Mutating an antibody Fv against ribosome-binding factor A

The target was ribosome-binding factor A from Gammaproteobacteria: MPKEFSRTSRINQQLQEVLSVLIRELRDPRIGDITVTAVDAAADMRSANIKVSSFADDAALAQSVKVLNHASGKLRRDLGRQLTLRYIPELRFLADRALREGDRIAAIIRDARAADDRVAAARQQAEPDGSVDGSSNDG

The starting antibody Fv was: VH: EVQLQQSGTVLARPGTSVKMSCKASGYTFTQNENHWVKQRPGQGLEWIGSINLNSGRTNYKQKFKGKAKLTAVTSASTAYMEVNSLTNEDSAVYYCTRRKGRIELDYWGQGTLVTVSA VL: DIQMTQTTSSLSASLGDRVTIGCRASQDIESYLNWYQQKPDGAVRLLIYYTSYLKSGVPSRFSGSGSGTHFSLTISNLEQEDIGTYFCHQNEDDVQTFGSGTKLEIK

Backbone model:
């Protein structure tokens, strides 16, 4: 392992750990089940981007992000009460769409496999003579 | 089913301490907050404080800082409150309650009666 | 600390009545207002959270409304089992507070 992590990496991890707890402590029921997936504090510590995700649909995630940004001042004050950092950055919450792309790709593969199974099943059947119904061509 | 079973009635002398328990069942203890509420005879509900059962973080109403101490043993699904330096003003029913997610104080224990007398 | 005021300390009503219990906060608490019922035997249960969200299993005759500093709990079609004391509670601040309670009796 390298001798030490960068100060920014340690701060990002610390922010992520505490923010995960503080977000769970928020009372607003419009916030869904979300996960903090990344924290990127600026080098000067004036701001931090907080990426969040969930398995809920895009609209629910967007609502959670909106409510979290509305609560960002409270979250920043709560961070200051728990952390010994000289300066707590301003927080900006963003949707993390990378997880949803992975789930989307898995769904595409699953659908392609199901289509392959249907083609294999169809090839084992004898086709009727030229019926007028297009779907009955099985053919 | 969700249950919060509190320890039994305490008769205590002034100047001593009492430690009461709140045993949880029917839910994942560590994914919740545990809260404590005081009710003096014939009076309303007074919030004492809370403990986050995942992080151990506590919050107290100012008048109870240094007076009440909230702890938990997560392996036993049990929260505790210790009230020190007892006076007649501490005679009350003490409730434990939980918060699950964003649903506030949704299940309450039966209360622990503490009576302080000379 | 945020003060929660319930000016009506007791209320007497008849079966089937519609009653409204008020609650006022000393400062803007947005919608972070909850309602609890305490039965005569001391048992407490959550009725409504975040101003108007009905707790699962609570009868639909209970409803809540308000915002900011003024809130109300309404019980329609009052039933015998609704006897008890009703408390409002704010959770906008880390330090939480309850109203003084409104005792409801059936005459």
């Amino acid at each position: 392992m390298p001798k030490e992590f960068s100060r920014t990496s340690r701060i990002n991890q610390q922010l992520q750990e505490v923010l995960s707890v503080l977000i769970r402590e928020l009372r607003d029921p419009r916030i869904g089940d979300i996960t903090v997936t990344a924290v990127d504090a600026a080098a000067d510590m004036r701001s931090a981007n907080i990426k969040v995700s969930s398995f809920a649909d895009d609209a629910a995630l967007a609502q959670s992000v909106k409510v979290l940004n509305h609560a960002s001042g409270k979250l920043r004050r709560d961070l200051g009460r728990q952390l010994t950092l000289r300066y707590i950055p301003e927080l900006r919450f963003l949707a993390d769409r990378a997880l949803r792309e992975g789930d989307r790709i898995a769904a595409i593969i699953r659908d392609a496999r199901a289509a392959d199974d249907r083609v294999a099943a169809a090839r084992q059947q004898a086709e009727p003579d030229g019926s007028v119904d297009g779907s009955s061509n099985d053919g | 089913e969700v249950q919060l079973q509190q320890s039994g009635t305490v008769l205590a002398r002034p100047g001593t301490s009492v430690k009461m328990s709140c045993k949880a069942s029917g839910y994942t203890f560590t994914q919740n907050e545990n809260h404590w509420v005081k009710q003096r005879p014939g009076q309303g509900l007074e919030w004492i404080g809370s403990i986050n059962l995942n992080s151990g973080r506590t919050n107290y109403k100012q008048k109870f800082k240094g007076k009440a101490k909230l702890t938990a043993v997560t392996s036993a699904s049990t929260a505790y409150m210790e009230v020190n330096s007892l006076t007649n003003e501490d005679s009350a029913v003490y409730y434990c309650t939980r918060r699950k997610g964003r649903i506030e104080l949704d299940y309450w224990g039966q209360g622990t009666l503490v009576t302080v007398s000379a | 600390d945020i003060q929660m005021t319930q000016t009506t300390s007791s209320l007497s009503a008849s079966l089937g009545d519609r009653v409204t219990i008020g609650c006022r906060a000393s400062q803007d608490i947005e919608s972070y207002l909850n309602w609890y019922q305490q039965k005569p035997d001391g048992a407490v249960r959550l009725l409504i959270y975040y101003t108007s969200y009905l707790k699962s299993g609570v009868p639909s005759r209970f409803s809540g409304s308000g915002s900011g500093t003024h809130f109300s709990l309404t019980i329609s079609n009052l039933e015998q089992e609704d006897i008890g004391t009703y408390f409002c509670h704010q959770n906008e601040d880390d330090v939480q507070t309850f109203g003084s309670g409104t005792k409801l009796e059936i005459k």

Residues are numbered sequentially along each chain, without an antibody numbering scheme. The starting antibody sat over a target loop beginning at Leu26 and the end of the preceding helix. Heavy-chain Glu33 and Glu104 formed salt bridges with target Arg27, heavy-chain Arg99 and Arg102 hydrogen-bonded to the target backbone, and light-chain tyrosines lay against target Arg27, Asp28 and Pro29. All structures and effects on binding were computed, and none was tested experimentally. Each mutant was made from the best design so far, called the template, and compared with it.

The first mutation evaluated was heavy-chain glutamate 104 to aspartate, and the mutant was predicted to be a tighter binder than the template. The shorter side chain, in CDR-H3, kept the salt bridge to target Arg27 and now also packed against it, suggesting a closer fit. As the antibody shifted, heavy-chain Arg102 reached the backbone of target Gly32 and light-chain Glu92 paired with target Lys74, although heavy-chain Arg57 lost its salt bridge to target Glu25. This mutant became the template.

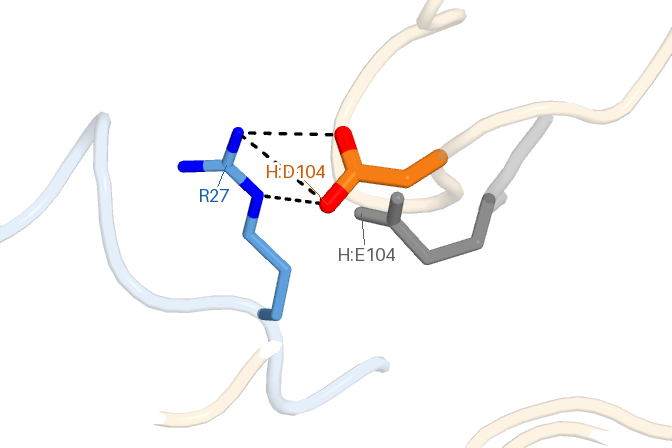
Heavy-chain glutamate 104 to aspartate beside target Arg27, with the old side chain gray, the new one orange and the target blue. These views use one predicted model apiece and draw its polar contacts as dashes; only those that persist from model to model count as bonds in the text.

With heavy-chain glycine 56 to arginine, the antibody was predicted to hold the target about as firmly as before. This CDR-H2 glycine had only grazed target Gln124, Gly130 and Val132, and arginine found no lasting partner. Apparently little was gained or lost, and the template was kept.

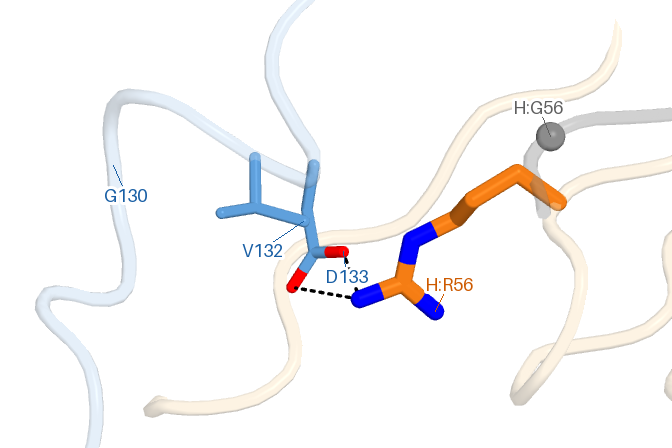
Heavy-chain glycine 56 to arginine, with target Gly130, Val132 and Asp133.

Calculations indicated that heavy-chain leucine 53 to isoleucine, light-chain asparagine 91 to proline and light-chain glutamate 92 to tryptophan together disfavored complex formation. In CDR-L3, proline still packed against target Arg27, while tryptophan kept a backbone hydrogen bond to target Lys74 but replaced the salt bridge with packing. The isoleucine made no steady contact. Heavy-chain Glu33 also lost its salt bridge to target Arg27, so poorer charge pairing was a plausible cause.

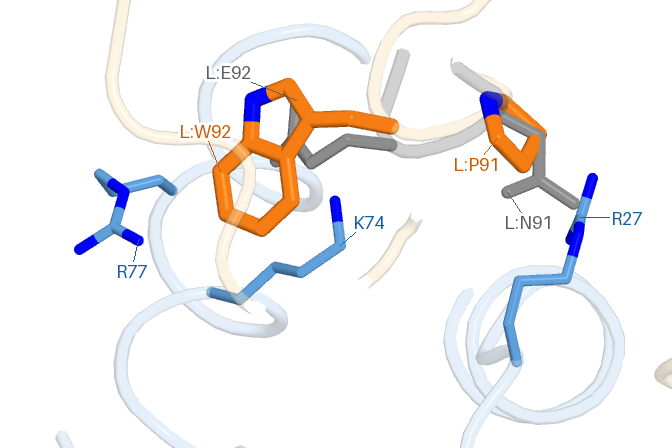
Light-chain glutamate 92 to tryptophan and asparagine 91 to proline, with target Arg27, Lys74 and Arg77.

Next evaluated were heavy-chain arginine 99 to tyrosine, heavy-chain aspartate 104 to glutamine and light-chain tyrosine 50 to asparagine, and the predicted result was a far looser binder. In the template, the arginine had paired with target Glu25, the aspartate with target Arg27, and the tyrosine had hydrogen-bonded to target Asp28 and Arg30. The mutant could not be placed reliably on the target. Removing these charges and an aromatic ring at once probably left the loop with too little support.

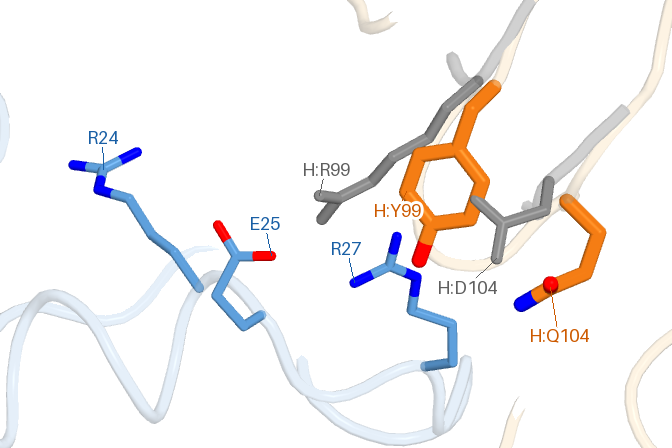
Heavy-chain arginine 99 to tyrosine and aspartate 104 to glutamine, laid onto the template's pose, with target Arg24, Glu25 and Arg27.

With heavy-chain serine 55 to methionine, light-chain tyrosine 32 to isoleucine and light-chain glutamate 92 to aspartate, the modeled antibody held the target far less firmly. It adopted a different pose, in which the methionine touched target Val21. The CDR-L1 tyrosine had covered target Arg27 and Asp28, whereas isoleucine reached only Arg27, and the shorter aspartate did not engage target Lys74. The lost ring may have mattered, but its effect was not isolated.

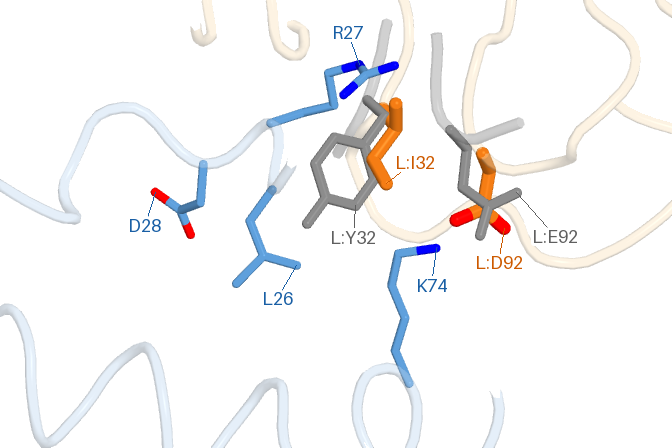
Light-chain tyrosine 32 to isoleucine and glutamate 92 to aspartate, with target Leu26, Arg27, Asp28 and Lys74.

By calculation, heavy-chain isoleucine 51 to lysine, heavy-chain aspartate 104 to glutamate and light-chain tyrosine 32 to histidine strongly disfavored the complex. Lysine gave up the isoleucine's packing on target Val132, and the smaller histidine ring only brushed target Arg27. The restored glutamate still paired with that arginine, but heavy-chain Glu33 no longer did, and light-chain Tyr50 lost its hydrogen bond to target Arg30. The result again suggested a role for light-chain Tyr32, though this mutant also undid the earlier gain.

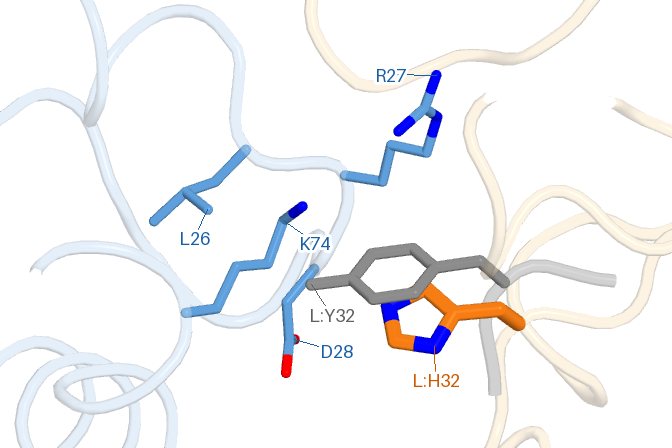
Light-chain tyrosine 32 to histidine, with target Leu26, Arg27, Asp28 and Lys74.

Heavy-chain arginine 102 to phenylalanine was evaluated alone, and the mutant was predicted to be a far looser binder than the template. This CDR-H3 arginine had lain along the target loop, hydrogen-bonding to the backbone of Ile23, Leu26, Ile31 and Gly32. A guanidinium group can donate hydrogen bonds to backbone carbonyls and a phenyl ring cannot, which probably explained why no dependable pose emerged.

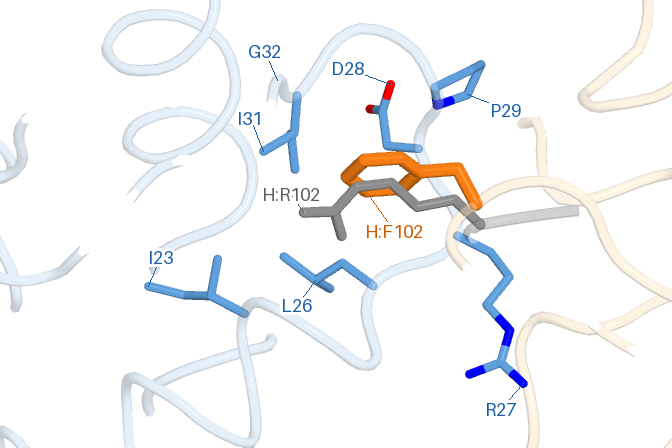
Heavy-chain arginine 102 to phenylalanine, laid onto the template's pose, with target Ile23, Leu26 to Pro29, Ile31 and Gly32.

With heavy-chain arginine 102 to glutamine, light-chain tyrosine 50 to valine and light-chain aspartate 94 to glutamine, the antibody was expected to hold the target far less firmly. Heavy-chain Gln102 touched target Leu26 and Lys74 but lacked the arginine's hydrogen bonds to the loop backbone. Valine packed on target Pro29 and Arg30 without the tyrosine's hydrogen bonds, and light-chain Gln94 scarcely reached target Arg81. The salt bridge from heavy-chain Glu33 to target Arg27 also disappeared, and new light-chain contacts elsewhere evidently did not compensate.

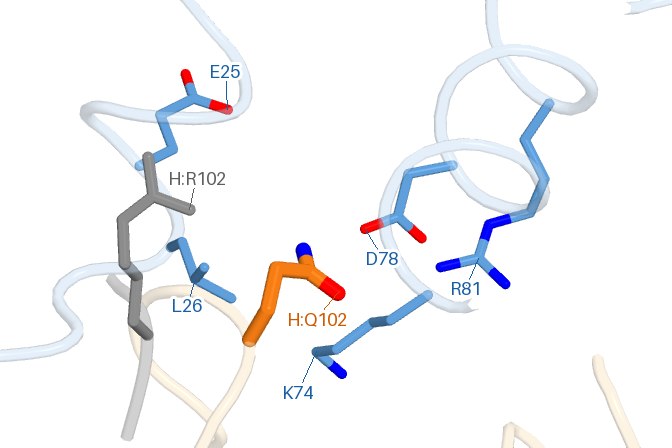
Heavy-chain arginine 102 to glutamine, with target Glu25, Leu26, Lys74, Asp78 and Arg81.

Calculations indicated that heavy-chain glutamine 31 to glutamate, heavy-chain arginine 57 to isoleucine and light-chain glutamate 92 to lysine together favored complex formation. The CDR-H2 arginine had lain against the like charge of target Arg123, whereas isoleucine packed on target Arg81 and Gln82 in a helix. In the shifted pose, heavy-chain Asn59 and the backbone of heavy-chain Thr58 hydrogen-bonded to target Arg81, and heavy-chain Asn52 to target Glu25. Neither the new glutamate nor the lysine made steady contact, and the salt bridge from light-chain position 92 to target Lys74 was lost. Trading repulsion for packing was a plausible explanation, but the mutations were not separated, and all three passed into the new template.

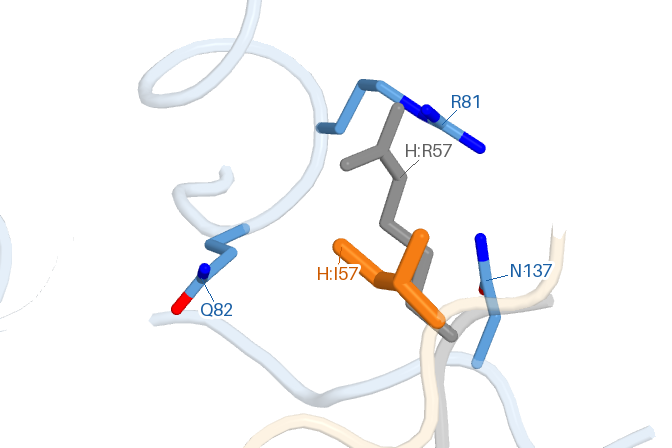
Heavy-chain arginine 57 to isoleucine, with target Arg81, Gln82 and Asn137.

The next mutant combined heavy-chain serine 55 to asparagine, isoleucine 57 to lysine and leucine 105 to methionine, and it was predicted to be a far looser binder. The serine had rested on target Gln82 and the isoleucine on target Arg81 and Gln82, while the leucine had no lasting target contact. Lysine may have been repelled by target Arg81, but without a reliable pose this remained conjecture.

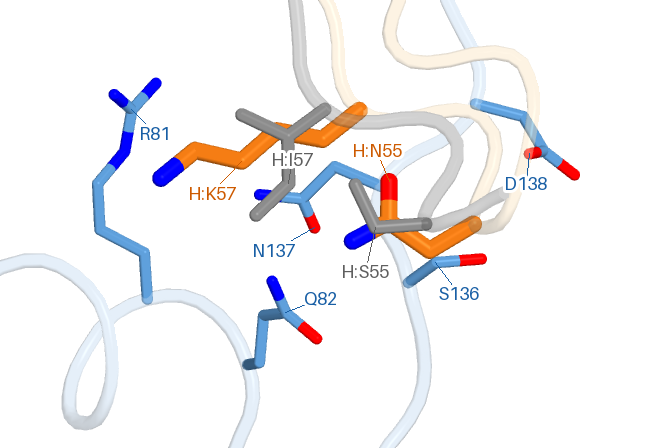
Heavy-chain isoleucine 57 to lysine and serine 55 to asparagine, laid onto the template's pose, with target Arg81, Gln82 and Ser136 to Asp138.

With heavy-chain glutamate 33 to methionine, heavy-chain aspartate 104 to asparagine and light-chain tyrosine 53 to tryptophan, the predicted hold on the target was far weaker. The acids had formed salt bridges with target Arg27, and the tyrosine had packed on target Pro29. No trustworthy pose was found. Neutralizing the partners of target Arg27 was a likely cause, although the bulkier tryptophan could have contributed.

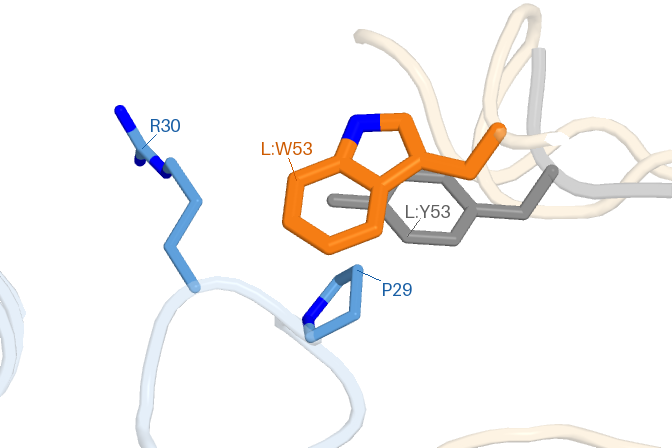
Light-chain tyrosine 53 to tryptophan, with target Pro29 and Arg30.

In the calculations, heavy-chain asparagine 59 to phenylalanine, light-chain asparagine 91 to isoleucine and light-chain glutamine 96 to phenylalanine strongly disfavored the complex. Heavy-chain position 59 lost its hydrogen bond to target Arg81, and heavy-chain Ile57 came away from that helix. The new light-chain residues packed on target Arg27, which lost its salt bridge to heavy-chain Glu33. Nonpolar packing seemed a poor substitute for polar partners around these target arginines.

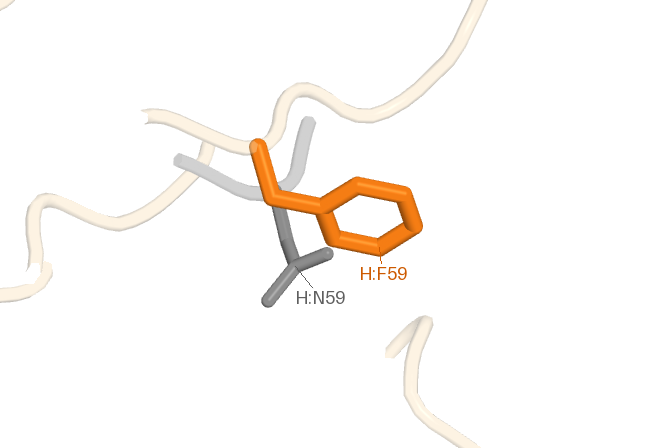
Heavy-chain asparagine 59 to phenylalanine, with no target residue near enough to be drawn.

Light-chain glutamine 96 to tyrosine was evaluated next, and the mutant was predicted to be a looser binder than the template. The CDR-L3 glutamine had hardly touched target Arg27, while tyrosine packed against it and hydrogen-bonded to it. However, heavy-chain Glu33 lost its salt bridge to the same arginine, so the added contact may have displaced a more valuable one.

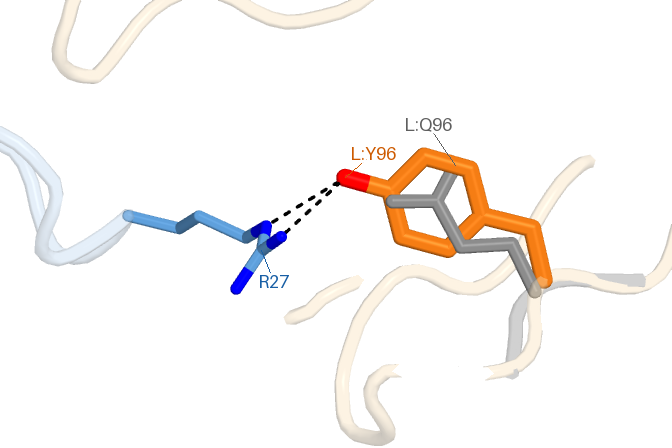
Light-chain glutamine 96 to tyrosine, with target Arg27.

With heavy-chain serine 55 to tyrosine, the modeled antibody held the target far less firmly. Tyrosine kept the contact with target Gln82 and added one with target Val21, but heavy-chain Ile57 and Thr58 lost their packing and hydrogen bonding to target Arg81. The large ring probably pushed CDR-H2 out of its fit against the helix.

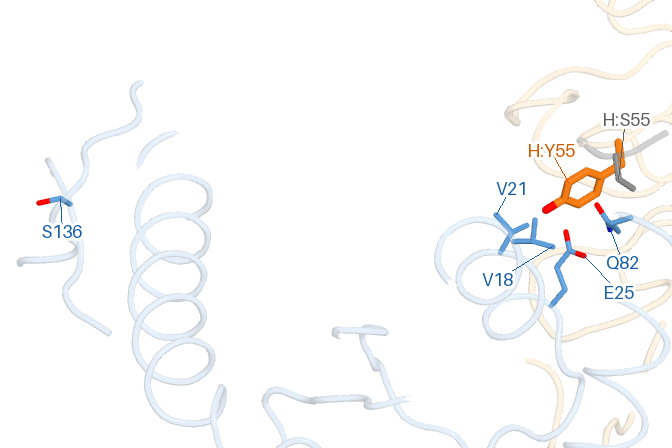
Heavy-chain serine 55 to tyrosine, with target Val18, Val21, Glu25, Gln82 and Ser136.

Calculations indicated that heavy-chain arginine 102 to glutamate strongly disfavored complex formation. The arginine had hydrogen-bonded to the backbone of target Ile23 and Leu26 and packed along the loop, and the mutant could not be positioned with confidence. A carboxylate cannot donate such bonds. Together with the phenylalanine and glutamine mutants, this suggested that the site called for a long, positively charged hydrogen-bond donor.

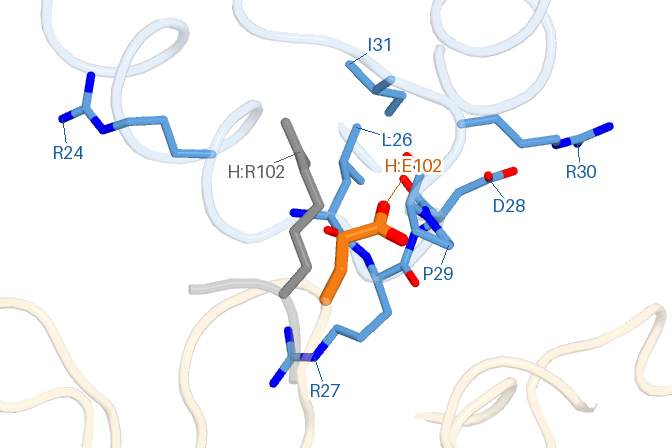
Heavy-chain arginine 102 to glutamate, laid onto the template's pose, with target Arg24 and Leu26 to Ile31.

When heavy-chain asparagine 52 to histidine was evaluated, the predicted result was a looser binder than the template. Either side chain at this CDR-H2 position hydrogen-bonded to target Glu25. The pose shifted, but the contacts did not explain the decline.

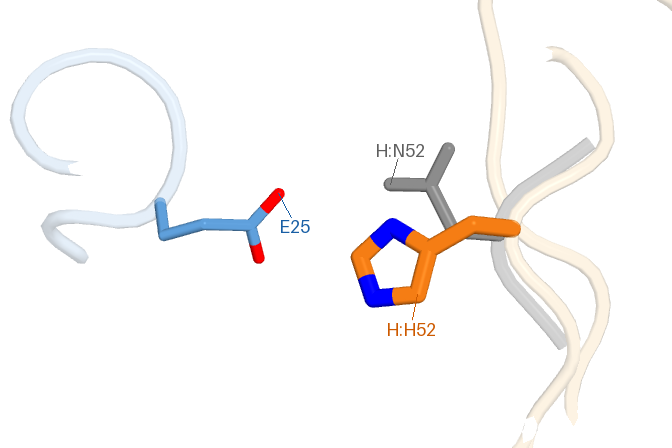
Heavy-chain asparagine 52 to histidine, with target Glu25.

The best design overall carried heavy-chain glutamine 31 to glutamate, arginine 57 to isoleucine and glutamate 104 to aspartate, with light-chain glutamate 92 to lysine. Its interface was modeled with confidence, and it was predicted to bind far better than the starting antibody.

Its sequence was: VH: EVQLQQSGTVLARPGTSVKMSCKASGYTFTENENHWVKQRPGQGLEWIGSINLNSGITNYKQKFKGKAKLTAVTSASTAYMEVNSLTNEDSAVYYCTRRKGRIDLDYWGQGTLVTVSA VL: DIQMTQTTSSLSASLGDRVTIGCRASQDIESYLNWYQQKPDGAVRLLIYYTSYLKSGVPSRFSGSGSGTHFSLTISNLEQEDIGTYFCHQNKDDVQTFGSGTKLEIK

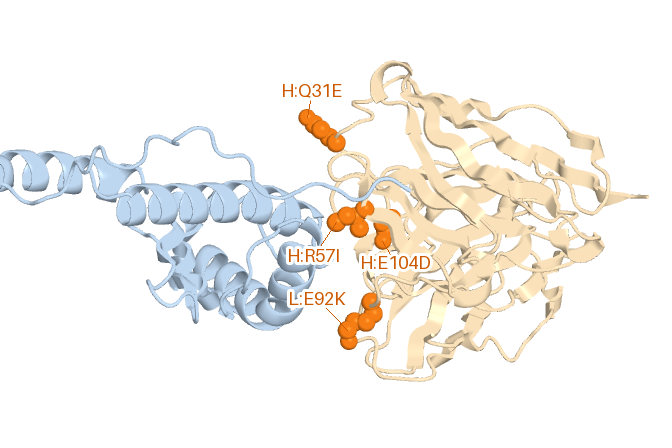
The whole final complex, with the target pale blue, the antibody pale orange and the side chains that differ from the start as orange spheres.

The predictions favored a binder built around the target loop from Leu26 to Gly32. Arginine at heavy-chain position 102, bonding to the target backbone, was the clearest requirement. Target Arg27 was best served by acids at heavy-chain positions 33 and 104, with aspartate preferred to glutamate at 104. Heavy-chain Arg99 and Asn52 met target Glu25, and light-chain Tyr32, Tyr50 and Tyr53 covered the loop, although Arg99 and these tyrosines were changed only in combined mutants.

Beside target Arg81 and Gln82, the favored heavy-chain arrangement was a small serine at 55, a nonpolar isoleucine at 57 and a hydrogen-bonding asparagine at 59, of which only position 55 was tested alone. The predictions argued against a bulky ring at heavy-chain 55, histidine at heavy-chain 52 and, less certainly, positive charge at heavy-chain 57. They also argued against replacing heavy-chain Arg102, and against aromatic residues at light-chain 96 that gained contact with target Arg27 at the expense of its salt bridge to heavy-chain Glu33.